# Nanobody variants against a bacterial HTH merR-type domain-containing protein

Target sequence: MTTTPEAATITPSMARQHNLTPGQVAEMFNVNPKTVARWASTGVLPSIRTPGGHRRFREADVVALLNR

Starting nanobody (numbered sequentially along the chain): QVQLVESGGGLVRTGGSLRLSCAASGSLDGYNTFKWYRQAPGLQREWIATISSSGRVIYASSVEGRFTGSRENEETVYLYLNNLEPEDTAVYYCEVSEKGGRGSYWGQGTQVTVSS

The predicted pose of the binder on its target:
């Protein structure tokens, strides 16, 4: 088991808070999942990655973007 | 050109229920998504729910379990407000967008007032 310094702080609480998938976010905004991926990669929408490499999003961050 | 009209707001006592409607005039594609928002005096606008083109509804945590969204057809959606509290007092808006987030149309809002 190894982690990088940047990934060492992902806690069980953080994993639970980041419940939304790119597909779910895309549906909330009516955009292509690739658009959500771009938001994540450019920092527009904060995300974490699962051990399998998939992105997950926090409801609070998604809602903040919806409210802009 | 699409116009949205919200209706169904009013004065209701704590614990009461209301059904809000949002109806579009004009032509929408079959991939549109409606959203419900609300804005209380002095507060920022708050997203409440998204009603996708498939009819699936995604709720903000603050209203989940009390509010229910539904889609009647491509031009009309509802929001059922149950167990209302004074904190739910706001102007409720609907918004519709077409596929890809292009084109966004808003209604004028309908006032919901919850008295104790």
């Amino acid at each position: 088991m190894t982690t990088t310094p940047e990934a060492a702080t992902i806690t069980p609480s953080m994993a639970r808070q980041h419940n939304l998938t790119p597909g779910q976010v895309a549906e909330m905004f009516n955009v292509n999942p690739k658009t959500v991926a771009r938001w994540a990669s450019t920092g527009v929408l904060p995300s974490i990655r699962t051990p399998g490499g998939h992105r997950r999003f926090r409801e609070a961050d998604v809602v903040a973007l919806l409210n802009r | 050109q699409v116009q949205l009209v919200e209706s169904g707001g009013g004065l209701v006592r704590t614990g009461g229920s209301l059904r809000l409607s949002c109806a579009a005039s004009g032509s929408l594609d079959g991939y549109n998504t409606f959203k419900w928002y609300r804005q209380a005096p002095g507060l920022q606008r708050e997203w409440i729910a998204t009603i996708s083109s498939s009819g699936r509804v995604i709720y903000a945590s603050s209203v989940e379990g009390r509010f229910t969204g539904s889609r009647e057809n491509e031009e009309t959606v509802y929001l059922y407000l149950n167990n209302l509290e004074p904190e739910d007092t706001a102007v409720y808006y609907c918004e519709v967008s077409e596929k890809g987030g292009r084109g966004s149309y808003w209604g004028q809002g309908t006032q919901v007032t919850v008295s104790s």

All structures here are computed, and each effect on binding is a prediction drawn from the modelled interface, with nothing measured.

## Variant 1

Lys99Arg, in the nanobody's CDR3, increases predicted affinity over the starting design. Lysine and arginine both only graze Asn30, in a target loop, and the positive charge is preserved. Nearby, the binder's Ser97 loses its backbone hydrogen bond to that asparagine, so the contacts do not explain the gain. This variant becomes the running best.

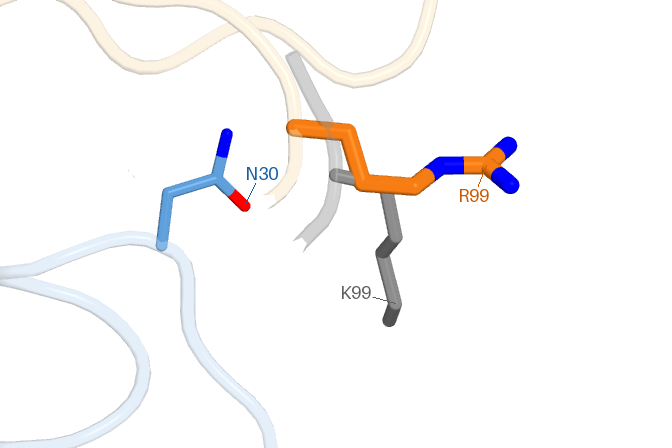
Lys99Arg beside target Asn30, with the old side chain in gray, the new one in orange and target residues in blue. These views use one predicted model apiece and draw its polar contacts as dashes; a bond that most other predictions lack is treated as absent in the text.

## Variant 2

Ser52Ala, in CDR2, leaves predicted affinity essentially unchanged. Alanine rests against the target's helical Glu27 just as serine does, and binder Arg56 picks up contact with target Gln24. The serine hydroxyl makes no hydrogen bond to the target in the running best, which may be why it is dispensable here. The replacement is not carried forward.

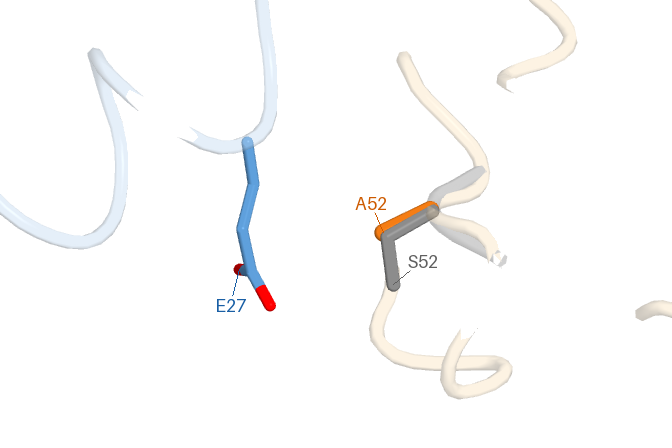
Ser52Ala next to target Glu27.

## Variant 3

Lys35Arg/Gly101Asp is predicted to diminish binding. In CDR1, arginine keeps the lysine's hydrogen bond to the backbone of target Met28 and its contact with target Leu66, but no longer nestles against Met28. In CDR3, Gly101 forms a main-chain hydrogen bond with target Asn30, whereas aspartate only skims the target from Phe29 to Val31. Either loss could account for the decline, and both replacements are dropped.

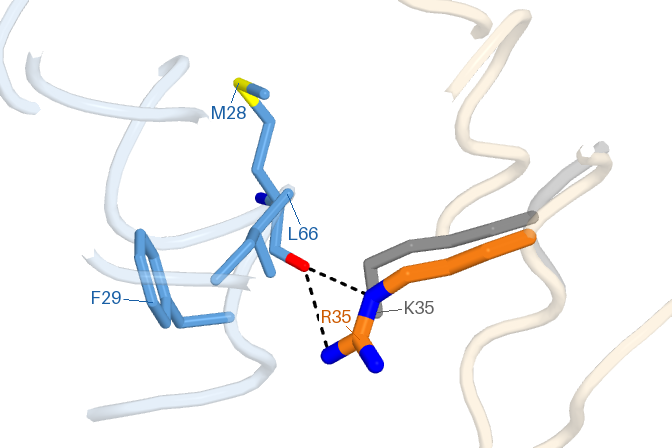
Lys35Arg with target Met28, Phe29 and Leu66.

## Variant 4

With Arg99His/Gly100Met, predicted affinity decreases sharply. The variant cannot be placed reliably on the target, so only the old contacts are informative. In the running best's CDR3, Arg99 merely brushes target Asn30, while Gly100 bonds to it backbone to backbone. Glycine allows close approaches and unusual backbone angles that methionine may not, although the histidine could also be responsible. The running best stands.

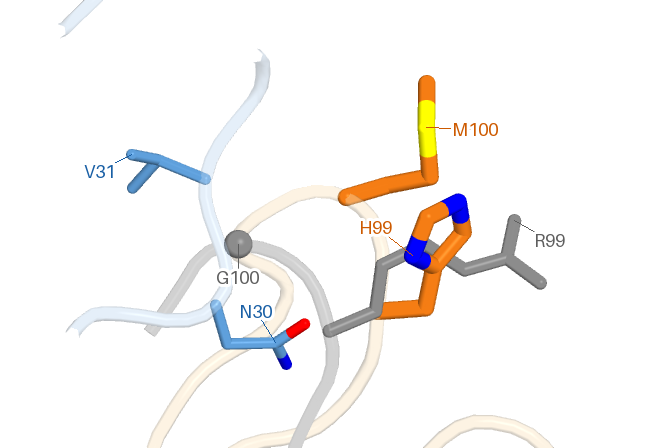
Gly100Met and Arg99His near target Asn30 and Val31.

## Variant 5

Gly30Ser/Ile58Leu/Glu98Gly is predicted to diminish binding greatly. No dependable binding arrangement emerges. Beforehand, Gly30 in CDR1 has no consistent contact with the target, Ile58 in CDR2 lies against target Gln24 and Met28, and Glu98 in CDR3 hydrogen-bonds to target Asn30 through its backbone. Leucine branches differently from isoleucine and might fit that helix less well, but simultaneous changes in all three loops leave the cause open. None is kept.

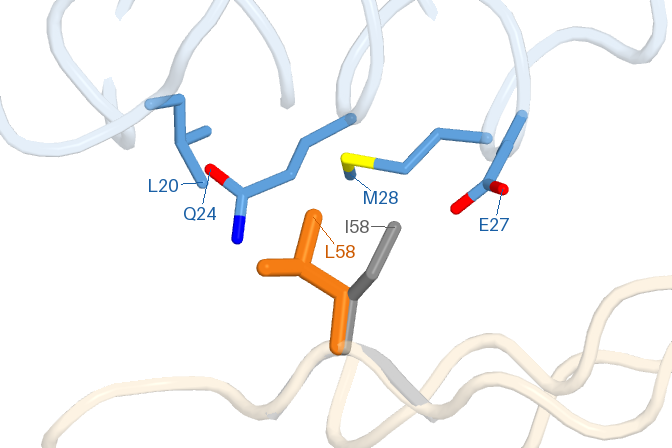
Ile58Leu with target Leu20, Gln24, Glu27 and Met28, the variant superimposed on the earlier design's pose.

## Variant 6

Thr50Ala/Ser52Tyr/Ile58Leu, all in CDR2, brings a large decrease in predicted affinity. The model gives no trustworthy complex. The original residues line one target helix, with Thr50 against Met28, Ser52 against Glu27, and Ile58 against Gln24 and Met28. Shrinking one side chain, greatly enlarging another and reshaping the third plausibly spoils that fit. Ile58Leu is shared with variant 5, but is isolated in neither. The running best is retained.

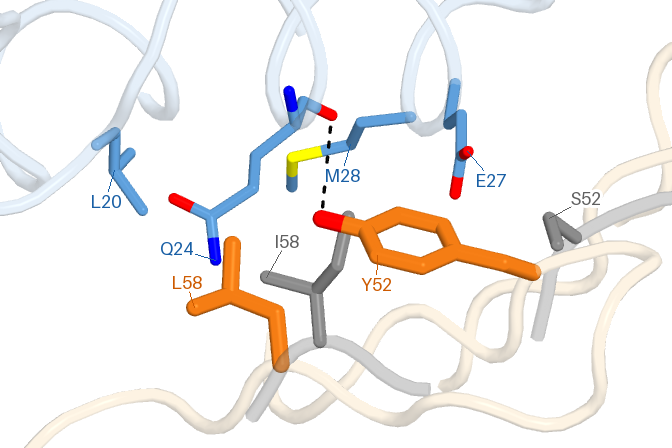
Ile58Leu and Ser52Tyr along target Leu20, Gln24, Glu27 and Met28.

## Variant 7

Predicted affinity decreases steeply with Asn32Val/Thr33Ile/Thr50Asp. The nanobody's position on the target becomes uncertain. In the running best, CDR1's Asn32 lightly touches target Asn30, and Thr33 both leans on it and hydrogen-bonds to it. Isoleucine lacks the threonine hydroxyl. In CDR2, aspartate would bring a negative charge to where Thr50 meets the target's nonpolar Met28, close to its acidic Glu27. Both are reasonable suspects, and the set is discarded.

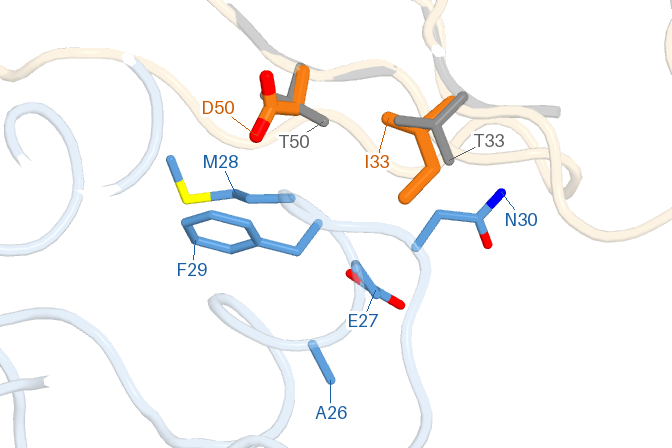
Thr33Ile and Thr50Asp with target Ala26 through Asn30, the variant overlaid on the earlier design's pose.

## Variant 8

Ser97Arg/Arg99Ser/Gly100Val, all in CDR3, is predicted to diminish binding severely. Again the complex is too uncertain to read. Ser97 and Arg99 have only glancing contact with target Asn30 in the running best, while Gly100 supplies a main-chain hydrogen bond. A branched valine could restrict that backbone, echoing variant 4, though both variants also remove Arg99. Nothing is carried forward.

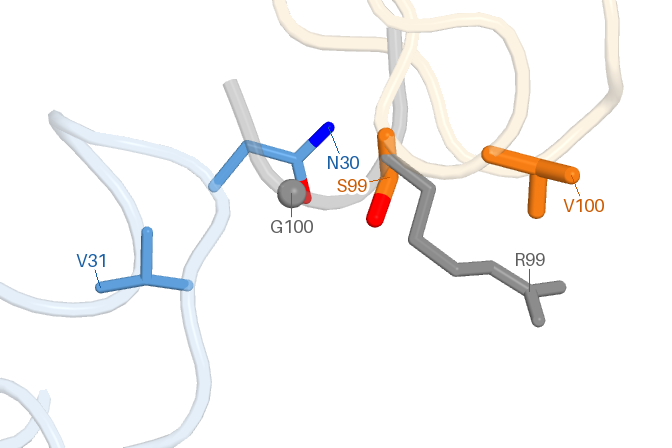
Gly100Val and Arg99Ser near target Asn30 and Val31, the variant placed on the earlier design's pose.

## Variant 9

For Ser52Ala/Arg56Trp/Gly100Leu, predicted affinity decreases markedly. No credible docked structure results. Ser52Ala is neutral by itself, which points toward the other replacements. Tryptophan cannot reproduce the salt bridge between CDR2's Arg56 and target Glu27, and leucine adds bulk where Gly100 meets the backbone of target Asn30. Their effects cannot be separated, and the running best stays.

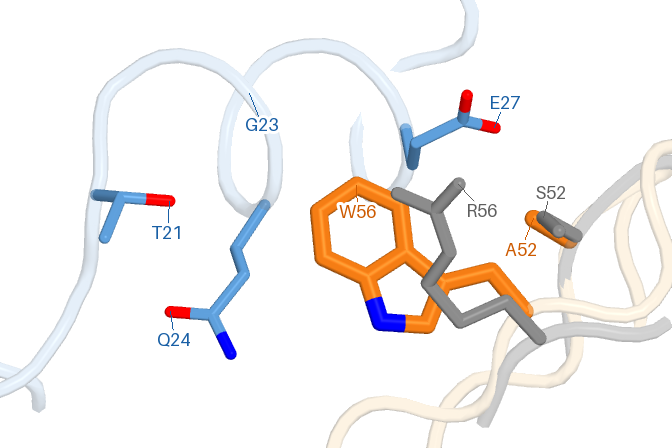
Arg56Trp and Ser52Ala with target Thr21, Gly23, Gln24 and Glu27.

## Variant 10

Arg56Asn/Ser97Val/Glu98Gly is predicted to boost binding. Asn56 trades the salt bridge with target Glu27 for a hydrogen bond, so a positive charge is evidently not essential there. In CDR3, Val97 sits against target Asn30 and bonds to it through the backbone, where serine made only slight contact. Gly98 keeps the glutamate's backbone bond, an interaction that needs no side chain.

In CDR1, Asn32 gains a hydrogen bond to target Asn30 as Tyr31 loses one. A snugger fit around this asparagine may explain the gain, though no single replacement can be credited. All three enter the new running best.

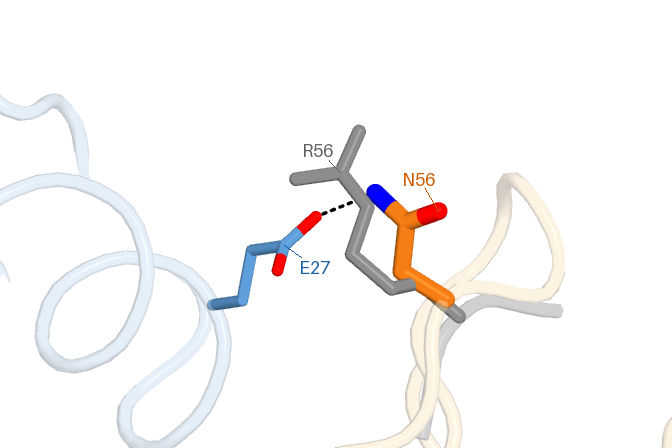
Arg56Asn facing target Glu27.

## Variant 11

Ile58Met causes a large decrease in predicted affinity. This CDR2 methionine touches the same target residues as isoleucine, Gln24 and Met28, so the contacts offer no clear explanation. One possibility is that a longer, more flexible side chain costs more to hold still while reaching no new surface in this arrangement. The running best remains variant 10.

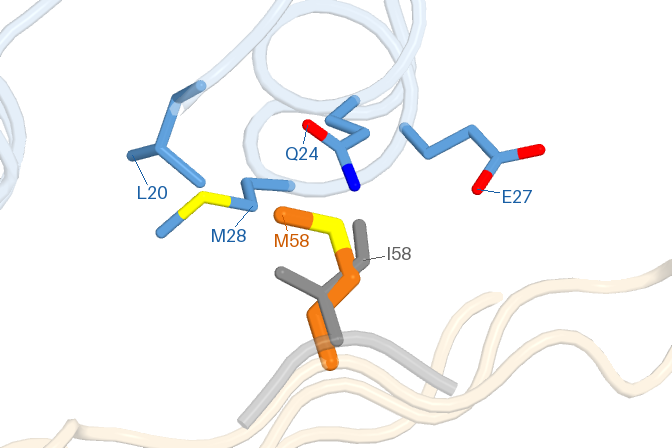
Ile58Met with target Leu20, Gln24, Glu27 and Met28.

## Variant 12

Ser52Arg/Val97Tyr/Gly100Leu is predicted to diminish binding drastically. The modelling settles on no reliable placement. Each replacement enlarges a residue already close to the target: Ser52 at target Glu27, and Val97 and Gly100 at target Asn30. Arginine could in principle pair with the glutamate, but crowding at any of these sites may outweigh that attraction. The variant is set aside.

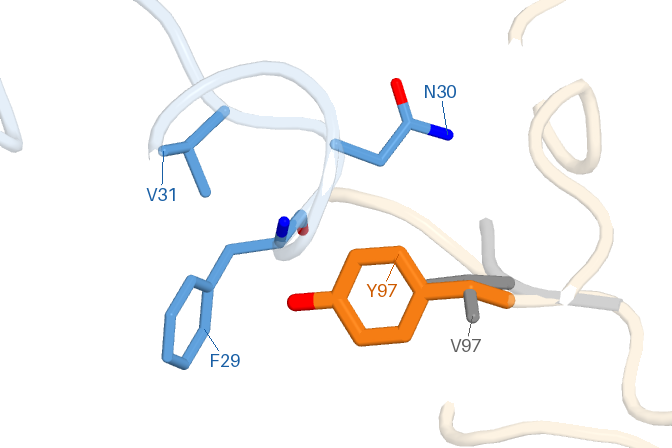
Val97Tyr beside target Phe29, Asn30 and Val31, the variant superimposed on the earlier design's pose.

## Variant 13

With Ser52Asn/Gly98Pro/Gly101Asn, predicted affinity decreases substantially. The new residues themselves look well accommodated. Asn52 adds a hydrogen bond to target Glu27, Pro98 and Asn101 preserve the backbone bonds to target Asn30, and Asn101 also reaches target Phe29.

Elsewhere in the binder, Tyr31 regains its bond to target Asn30, but Asn32 loses its own, and Asn56 lets go of target Glu27. These exchanges do not readily explain so large a drop, though replacing two glycines might strain CDR3. The replacements are not kept.

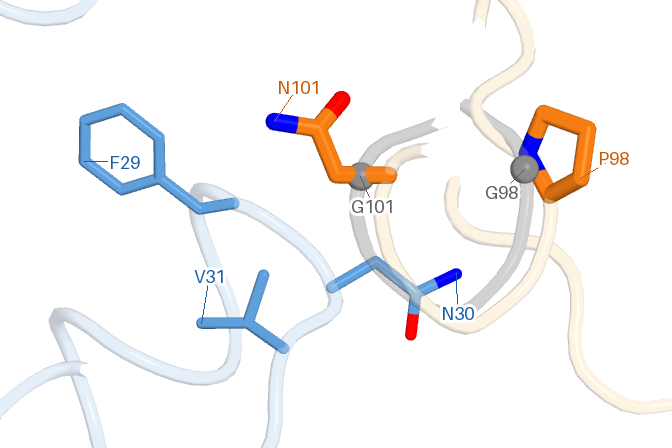
Gly101Asn and Gly98Pro against target Phe29, Asn30 and Val31.

## Variant 14

Asn32His/Lys35Val/Arg99Asn has about the same predicted affinity as the running best. The nanobody repositions on the target. His32 gives up the hydrogen bond to target Asn30, and Val35, lacking the lysine's amine, loses the bond to the backbone of target Met28 and only grazes target Leu66. Asn99, however, hugs target Asn30 and hydrogen-bonds to it.

Binder Thr33 switches from target Asn30 to Met28, Val97 loses its backbone bond, and framework Tyr37 gains a bond to target Asn67. Gains and losses seem to cancel, and variant 10 remains the running best.

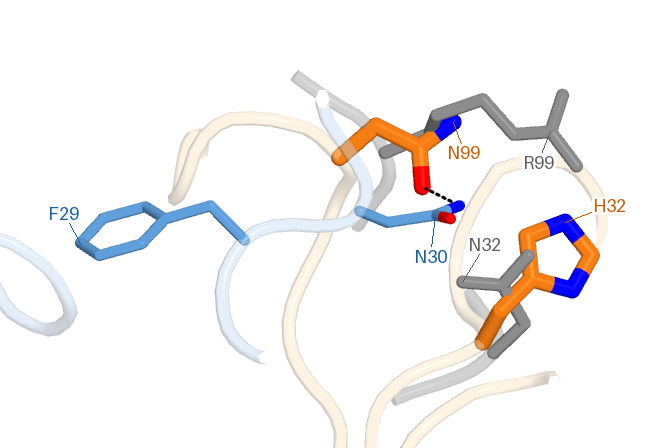
Arg99Asn and Asn32His with target Phe29 and Asn30, the old binder overlaid on the new pose.

## Variant 15

Asn56Arg/Ile58Met increases predicted affinity. The nanobody settles differently, and Met58 now reaches well beyond the isoleucine's site, leaving target Gln24 to lie among Leu20, Met28, Glu59, Val62, Val63 and Leu66. A flexible, nonpolar side chain suits this mostly hydrophobic patch. The restored Arg56 rests on target Met28 instead of bonding to Glu27.

In CDR1, Asn32 and Thr33 release target Asn30, while Gly30 bonds to it through the backbone and Thr33 bonds to the backbone of target Glu27. Framework Trp47 gains contact with target Asn67.

Ile58Met alone is strongly unfavorable in variant 11, which differs from this one only at position 56. The methionine's benefit therefore appears to depend on Arg56, perhaps through the new orientation. The pair joins the running best.

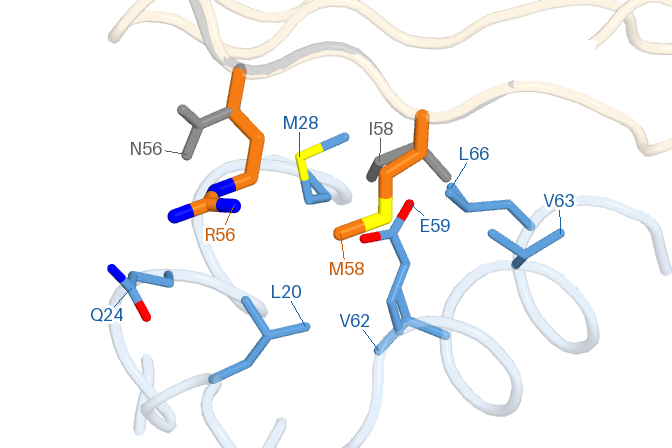
Ile58Met and Asn56Arg with target Leu20, Gln24, Met28, Glu59, Val62, Val63 and Leu66, the old binder overlaid on the new pose.

## Variant 16

Tyr31Ser/Asn32Thr/Tyr59Leu is predicted to diminish binding considerably. All three original residues are marginal contacts. In CDR1, Ser31 gains a backbone bond to target Asn30, which Thr32 still just brushes. In CDR2, Leu59 skims target Glu59 where tyrosine skimmed Val63.

The whole binder moves, losing the contacts of Gly30 with target Asn30, Trp47 with target Asn67, and Thr50 with target Leu66. New contacts from binder Thr33, Lys35 and Trp47 apparently do not compensate. The replaced residues may help hold the loops in shape, and they are left as they were.

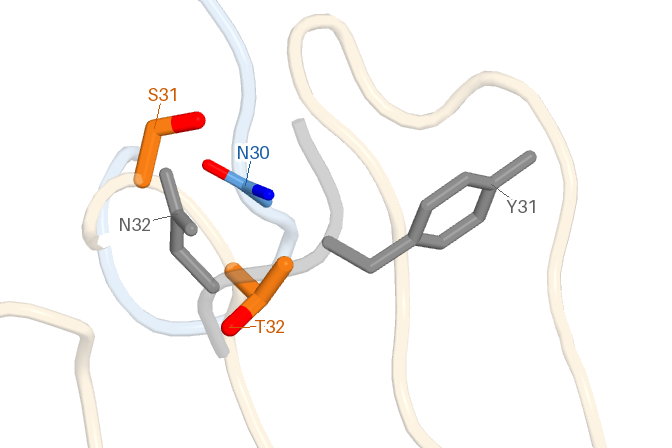
Tyr31Ser and Asn32Thr near target Asn30, the old binder superimposed on the new pose.

## Variant 17

Predicted affinity decreases sharply with Tyr31Ser/Thr33His/Met58Thr. CDR1 actually gains contacts: Ser31 bonds to target Asn30, and His33 keeps the bond to the backbone of target Glu27 while adding close contact with Glu27 and a hydrogen bond to Asn30. The short, polar Thr58, however, retains only Met28 from the methionine's target patch.

The nanobody reorients, forming framework hydrogen bonds to target Leu66 and Asn67 but losing the same Gly30, Trp47 and Thr50 contacts as variant 16. Lost hydrophobic burial is a likely cause, although Tyr31Ser, common to both variants, may contribute. None of these replacements is kept.

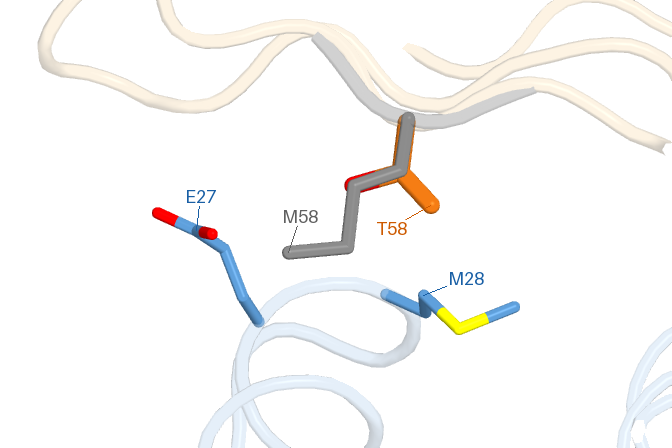
Met58Thr with target Glu27 and Met28, the old binder overlaid on the new pose.

## The final design and what the target favors

Variant 15 is the best design overall. It carries Ile58Met/Ser97Val/Glu98Gly/Lys99Arg relative to the start, with far higher predicted affinity and a confidently modelled interface.

Final sequence: QVQLVESGGGLVRTGGSLRLSCAASGSLDGYNTFKWYRQAPGLQREWIATISSSGRVMYASSVEGRFTGSRENEETVYLYLNNLEPEDTAVYYCEVVGRGGRGSYWGQGTQVTVSS

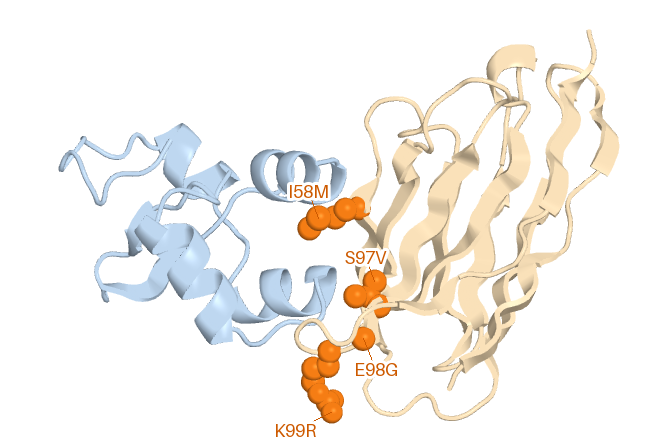
The final complex, with the target in pale blue, the binder in pale orange and side chains that differ from the start as orange spheres.

The predictions favor nonpolar coverage of the target patch formed by Leu20, Met28, Val62, Val63 and Leu66. Binder Met58 provides most of it, supported by Thr50 and the aromatic Trp47, but the methionine is favorable only alongside Arg56, which leans on target Met28.

At target Glu27, they favor small polar binder residues: Thr33 bonds to its backbone, Ser54 hydrogen-bonds to it, and Ser52 fits beside it. Alanine is tolerated at position 52 in an earlier design, and a salt bridge is not required.

At target Asn30, they favor close backbone hydrogen bonding from binder Gly30, Val97 and Gly100, with Arg99 lying alongside. Every variant that replaces Gly100, or puts a large residue at 52 or 97, fares far worse, though always in combination with other changes.

The predictions thus argue against bulk at those tight sites and, more tentatively, against a charge at binder position 50, a short polar residue at 58, or the loss of Tyr31. Extra hydrogen bonds alone do not assure a predicted gain. Binder Glu64 remains near the like-charged target Glu59, a possible repulsion that no variant tests.